Designing a minibinder against a PadR domain protein

The target was a transcription regulator PadR N-terminal domain-containing protein from Sulfoacidibacillus.

Target sequence: MSFTGSLSADSRQKRQTGKHLPAFLLLLIAKRPAHGGALMTELGELLPDWTIDSGGVYRVLRDMEEHGLLHSAWDTPDGGPPRRIYMLTSEGRQELERWREDILARKRGLDLFVNMYDEWIRQNPES

Starting binder sequence: MTVPEFKAMLAPEGARLVAGHRRRARERGTPVNNPALRADVALHLEVAGQLIRRFKRRQRRRAQ

Here is the predicted structure of the unmutated complex.
């Protein structure tokens, strides 16, 4: 089941790593306004096992802004090409809160699985 | 690029924020002017101000 409350970007094969990319992007931007390059660097450091391409990240950012979860403005650091600085809107903060609730429910399900597996192993110690 | 030109580049961004809020409010049947809009505009202006101040500092350093 995909995240039904998210922007549901149809990334098909490009977002194999996780349906939680929007959640992490919202959280990183909530910490401070950031441009896409910085977000990609942080994601790579936080989630090294995910396969994240720049096109997918920028597409999610664009979709979230179109839906009112983000706002952006141009910046021209050191006289280079303009880049977009993203910031979290009030609706984006509400969406991040919904993501937290959804993720917590998912964690409980995963904890249940682990507990069931561990119980099964205790009942079958002869391995 | 000059400081006035940089500021002019930022002006449409605030207008776009307001326009997006207005469009979504119409789609939802909710009031256009609301605390969420005011908060989002305030944040945009705060960030825009930071960008302008940073741009001015860079211009001063380059002039030295």
């Amino acid at each position: 089941m995909s995240f039904t409350g998210s922007l549901s970007a149809d990334s098909r094969q490009k977002r194999q790593t996780g349906k939680h990319l929007p959640a992490f992007l919202l959280l990183l931007i909530a910490k401070r306004p950031a441009h896409g390059g910085a977000l990609m660097t942080e994601l790579g450091e936080l989630l090294p096992d995910w396969t994240i391409d720049s096109g997918g990240v920028y597409r999610v950012l664009r979709d979230m802004e179109e839906h009112g979860l983000l706002h952006s403005a141009w910046d021209t650091p050191d006289g280079g090409p303009p880049r977009r600085i993203y910031m979290l809107t009030s609706e984006g903060r509400q969406e991040l809160e919904r993501w937290r609730e959804d993720i917590l429910a998912r964690k409980r399900g995963l904890d249940l699985f682990v507990n069931m597996y561990d119980e099964w192993i205790r009942q079958n110690p002869e391995s | 690029m000059t400081v006035p030109e940089f500021k002019a580049m930022l002006a449409p961004e605030g207008a776009r924020l307001v326009a997006g809020h207005r469009r979504r409010a119409r789609e939802r049947g909710t009031p256009v002017n609301n605390p969420a809009l005011r908060a989002d505009v305030a944040l945009h202006l705060e960030v825009a101000g930071q960008l302008i101040r940073r741009f001015k500092r860079r211009q001063r350093r380059r002039a030295q």

Structures and outcomes were computed rather than measured, with each substitution's effect inferred from a predicted complex.

1. The starting binder served as the first baseline. Asp40Trp replaced a helix 2 aspartate that lay against target Thr89 and hydrogen-bonded to the backbone and side chain of target Ser90. It was predicted to destabilize the complex greatly, and no reliable binding mode emerged. Tryptophan probably lacked both the fit and the hydrogen-bond acceptors for this site.

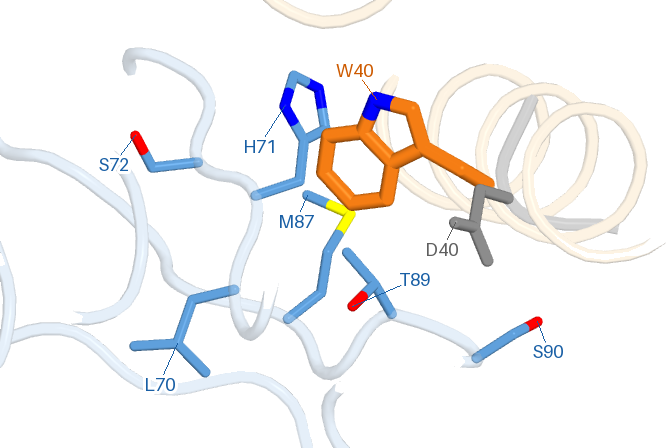
Asp40Trp overlaid on the baseline near target Thr89 and Ser90, with the old side chain gray, the new one orange and target residues blue. Dashes in these pictures mark polar contacts in a single prediction; the text follows the consensus of the predictions, so the two can differ.

2. Phe6Glu/Arg24His altered helix 1, where Phe6 touched target Thr76, while Arg24 touched target Gly68 and formed a salt bridge with target Glu91. The calculation strongly disfavored the pair and could not place the binder with confidence. Lost aromatic packing, lost charge pairing or both may have been responsible.

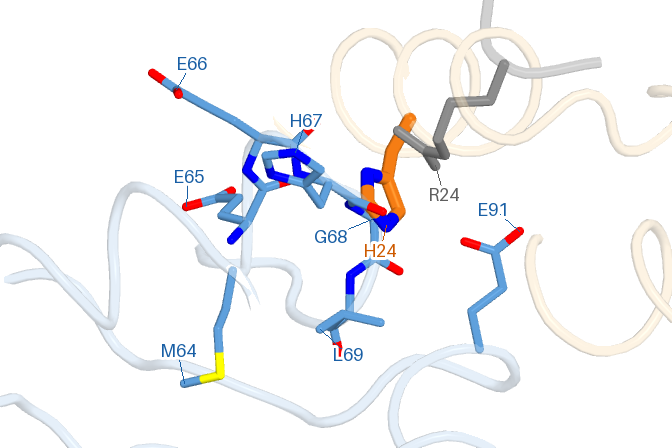
Arg24His overlaid on the baseline near target Gly68 and Glu91.

3. Leu51Gln/Arg58Glu changed helix 2. Leu51 rested on target Asp75, and Arg58 hydrogen-bonded to the target's Thr76 backbone while touching its Pro77 and Asp78. The variant was predicted to be harmful. Gln51 gained hydrogen bonds to the target's Asp75 and Trp74 backbone, and binder Glu13 shifted its hydrogen bond from that tryptophan's side chain to its backbone. Glu58, however, sat beside target Asp78, where repulsion may have outweighed any gains.

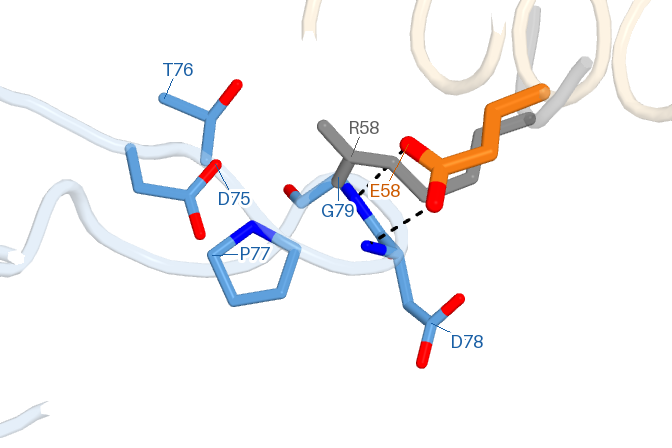
Arg58Glu with target Thr76, Pro77 and Asp78.

4. Glu13Asp/Asn33Asp shortened a helix 1 residue that touched the target's Ala73, hydrogen-bonded to its Trp74 and paired with its Arg84. Binder Asn33, in the loop, had no lasting target contact. The variant was predicted to stabilize the complex and became the baseline. Asp13 kept the packing and salt bridge but bonded to the Trp74 backbone, while Asp33 remained unengaged. The shorter acid may have suited this target strand better, although neither substitution was tested alone.

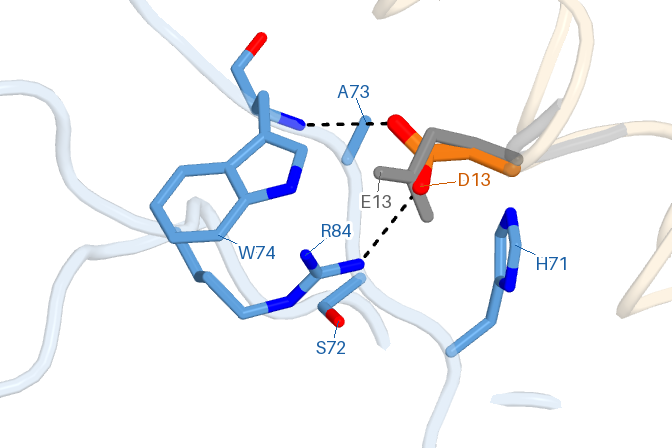
Glu13Asp with target Ala73, Trp74 and Arg84.

5. Leu10Ile/Leu43Phe exchanged leucines that contacted target Trp74 from helix 1 and target Met87 from helix 2, respectively. The pair was predicted to be harmless but no improvement, so the baseline stayed. Both new residues kept the same partners, suggesting some tolerance for other hydrophobic shapes.

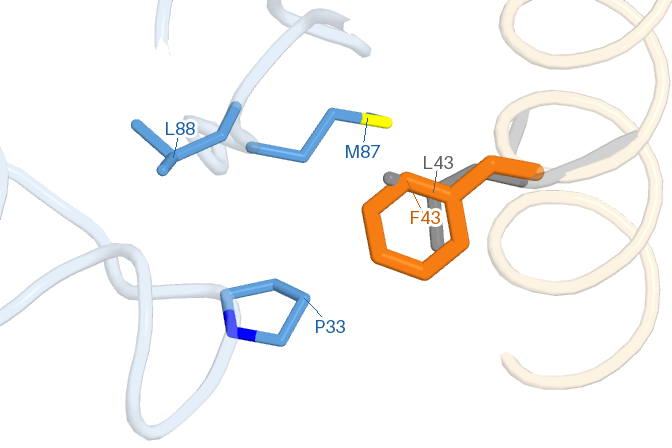
Leu43Phe with target Pro33, Met87 and Leu88.

6. Asn34Leu/Glu46Arg changed two helix 2 residues without persistent target contacts. The calculation favored this variant, and it became the baseline. Neither new side chain engaged the target, but binder Arg23 gained a hydrogen bond to the backbone of target Glu66. The benefit may have been indirect, and the contacts did not reveal which substitution mattered.

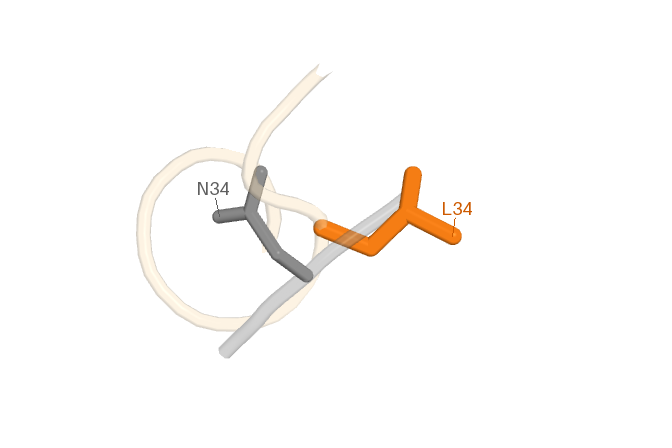
Asn34Leu, with no target residue near enough to draw.

7. Asp13Phe/Phe55Val removed the acid that bonded to the target's Trp74 backbone and Arg84, along with a helix 2 ring that grazed target Thr76. The predicted harm was large. Phe13 lay against target Ser72, Ala73 and Trp74 without either polar bond, and Val55 still only brushed Thr76. Added packing apparently could not replace the aspartate's interactions, though Val55 may have contributed to the loss.

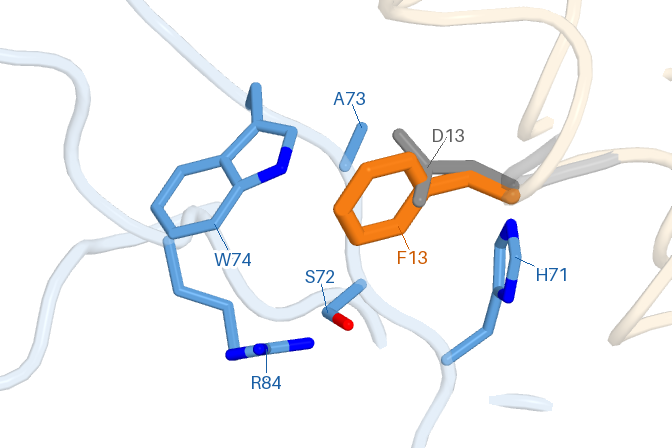
Asp13Phe with target Ser72, Ala73, Trp74 and Arg84.

8. Asp40Thr/Arg54Glu altered two helix 2 residues, the first hydrogen-bonded to target Ser90 and the second salt-bridged to target Asp75. The variant was strongly disfavored by the calculation, and its placement was uncertain. Threonine may have failed to reproduce the carboxylate's bonds, while Glu54 would be expected to repel Asp75.

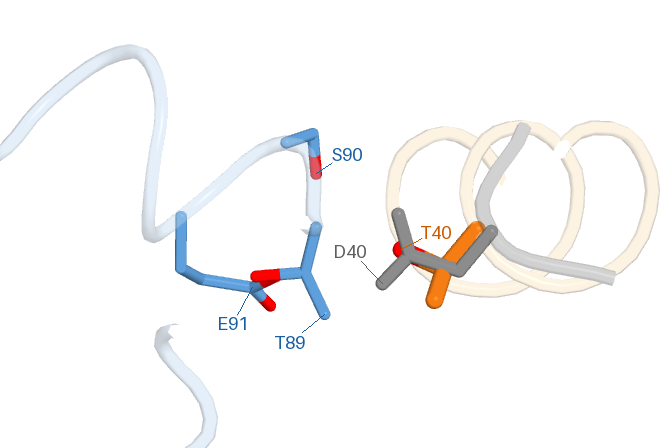
Asp40Thr with target Thr89, Ser90 and Glu91.

9. Arg28Asp reversed the charge of a helix 1 residue paired with target Glu91. This alone was predicted to destabilize the complex severely. Asp28 held no consistent target contact, and the binder docked differently. The salt bridge had probably helped orient the binder, which an acid facing a glutamate could not do.

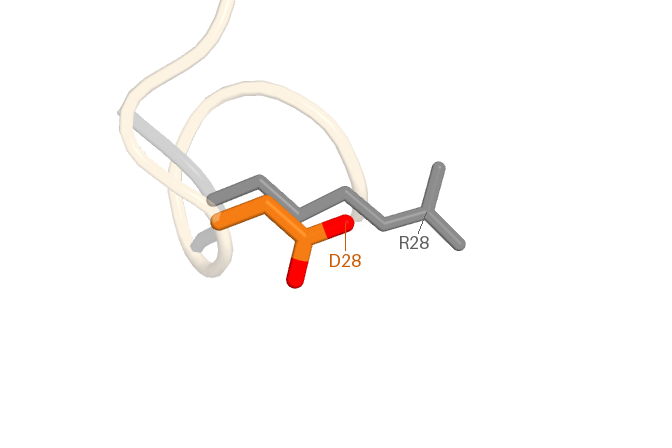
Arg28Asp with the binders superimposed and no target residue near enough to draw.

10. Asp40Pro/Leu43Ile replaced helix 2 neighbors: Asp40 met target Thr89 and Ser90, and Leu43 met target Met87. The pair was predicted to be very harmful, leaving no dependable model of the complex. Proline cannot make aspartate's side-chain hydrogen bonds and may also have distorted the helix. The contribution of Ile43 could not be separated.

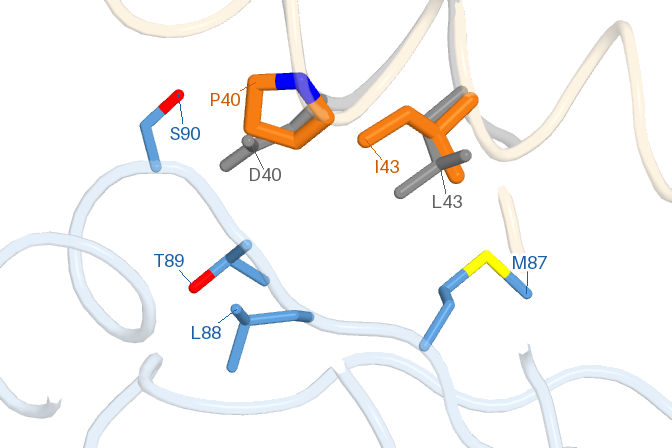
Asp40Pro/Leu43Ile overlaid on the baseline near target Met87, Thr89 and Ser90.

11. Leu17His/Arg61Tyr changed a helix 1 leucine resting on target His71 and a helix 2 arginine that, in this baseline, paired with target Asp78. The calculation heavily disfavored the variant and found no convincing docking. A more polar side chain at position 17 or the loss of the salt bridge could each have contributed.

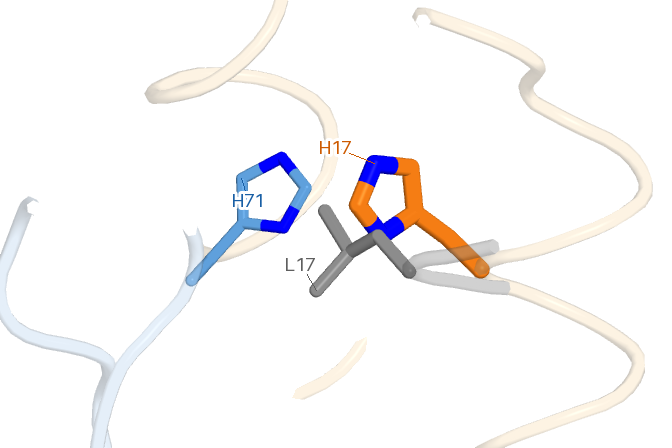
Leu17His overlaid on the baseline near target His71.

12. Lys56Glu reversed a helix 2 charge that had no regular partner on the target. It was predicted to be strongly destabilizing. Glu56 also lacked a partner, yet the binder took a different position, so direct contacts did not explain the result. One possibility was weaker long-range attraction to target Asp75 and Asp78.

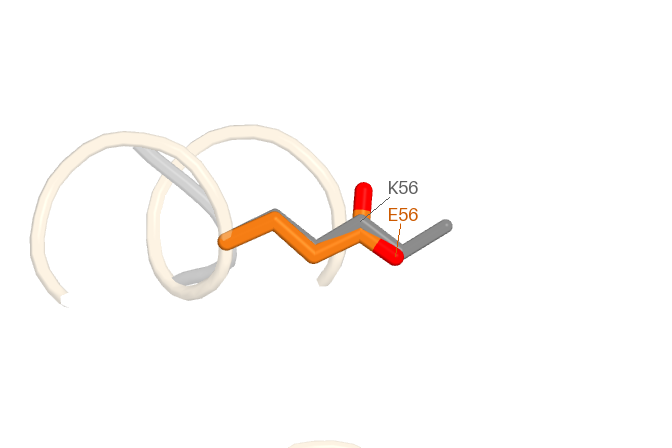
Lys56Glu with the binders superimposed and no target residue near enough to draw.

13. Leu10Ile/Ala39His changed Leu10, by now touching target Ala73 and Trp74, and a helix 2 alanine that skimmed target Ser90. The predicted effect was about neutral, and the variant was not kept. Ile10 retained only Trp74, and His39 leaned on Ser90. Binder Met9 gained contact with target Thr76, while binder Asp40 lost its bond to the Ser90 side chain. These gains and losses may have canceled.

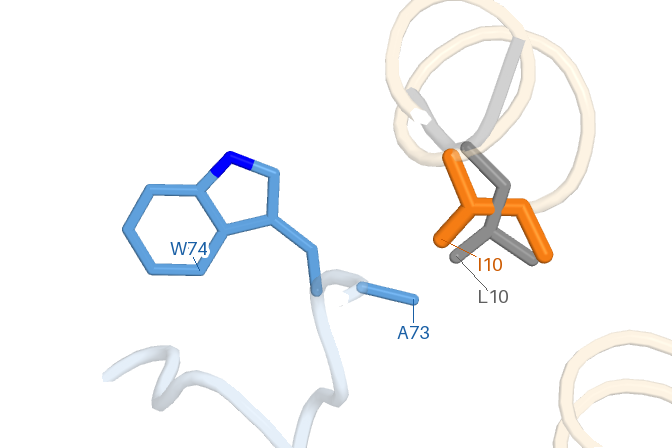
Leu10Ile with target Ala73 and Trp74.

14. Phe6Leu/Arg24Trp replaced the ring on target Thr76 and the arginine that contacted target His67, Gly68 and Glu91. The variant was predicted to be highly harmful, with no trustworthy binding geometry. As in variant 2, both an aromatic ring at position 6 and the arginine's charge were removed, so either loss could have been the cause.

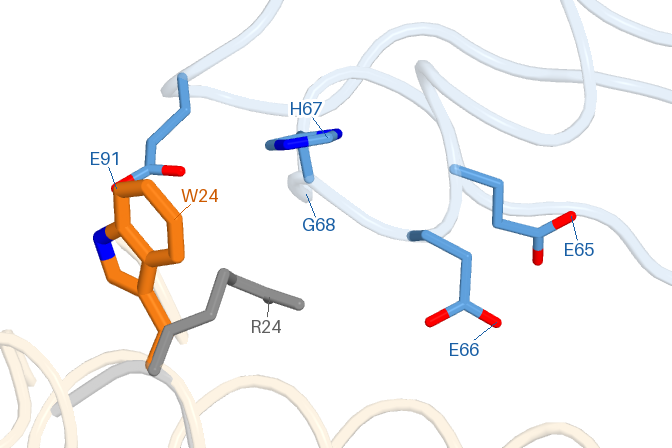
Arg24Trp overlaid on the baseline near target His67, Gly68 and Glu91.

15. Met9Ala trimmed a helix 1 side chain lying against target Trp74. The substitution was predicted to be helpful and joined the baseline. Alanine still touched Trp74, so the contacts offered no clear explanation. A small, helix-favoring residue may have supplied the packing without the cost of ordering a flexible methionine.

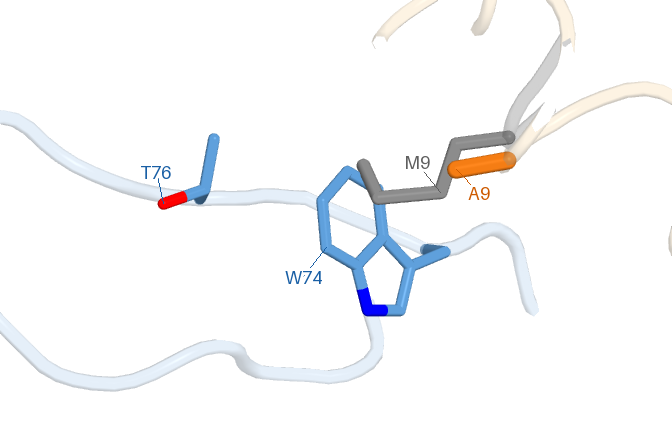
Met9Ala with target Trp74 and Thr76.

16. Leu10Glu/Leu43Tyr replaced Leu10, which covered target Ala73 and Trp74, and Leu43, which covered target Met87. The calculation disfavored the pair by a wide margin and left the binder's position unresolved. Since Ile10 and Phe43 had been tolerated, the likely problem was burying a charge at position 10, a hydroxyl at position 43, or both.

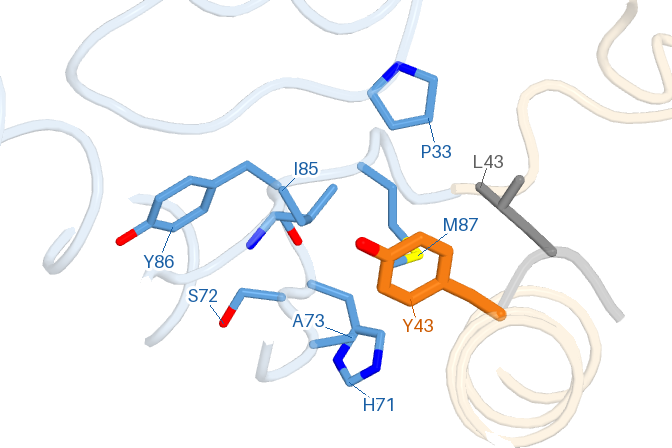
Leu43Tyr overlaid on the baseline near target Pro33, Ile85 and Met87.

The best design was variant 15, which carried Met9Ala/Glu13Asp/Asn33Asp/Asn34Leu/Glu46Arg. The calculation favored it far above the starting binder and modelled its interface with confidence.

Final binder sequence: MTVPEFKAALAPDGARLVAGHRRRARERGTPVDLPALRADVALHLRVAGQLIRRFKRRQRRRAQ

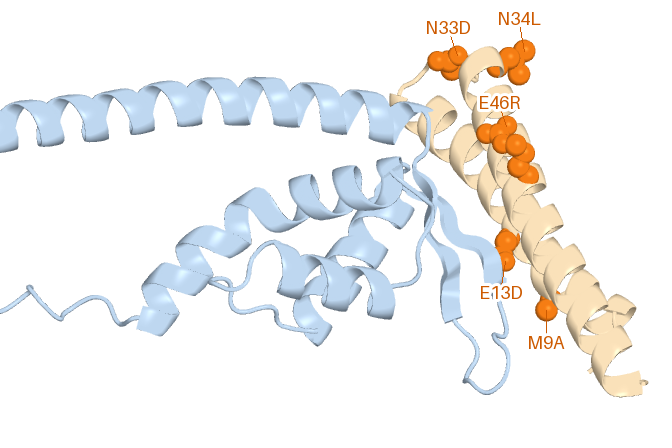
The final complex, with the target pale blue, the binder pale orange and side chains that differ from the start as orange spheres.

The predictions favored a binder that laid nonpolar side chains across the target's strands. Binder Phe6, Ala9 and Leu10 gathered around target Trp74, binder Leu17 met target His71, and binder Leu43 and Val47 covered target Met87. Alanine was preferred to methionine at position 9, while isoleucine at 10 and phenylalanine at 43 were tolerated.

Around this packing, the predictions favored short acids and well-placed arginines. Binder Asp13 engaged the target's Trp74 backbone and Arg84, and binder Asp40 engaged target Ser90; every variant lacking Asp40 was strongly disfavored. Binder Arg16, Arg28, Arg54 and Arg62 paired with target Glu65, Glu91, Asp75 and Asp78, respectively, although only Arg28 among them was tested alone.

The predictions argued against acids at binder positions 28 and 56, even though the latter made no lasting contact. With less certainty, because the substitutions came in pairs, they also argued against acids at 54 and 58, phenylalanine at 13, polar groups at 10, 17 and 43, and replacing Phe6 and Arg24 together.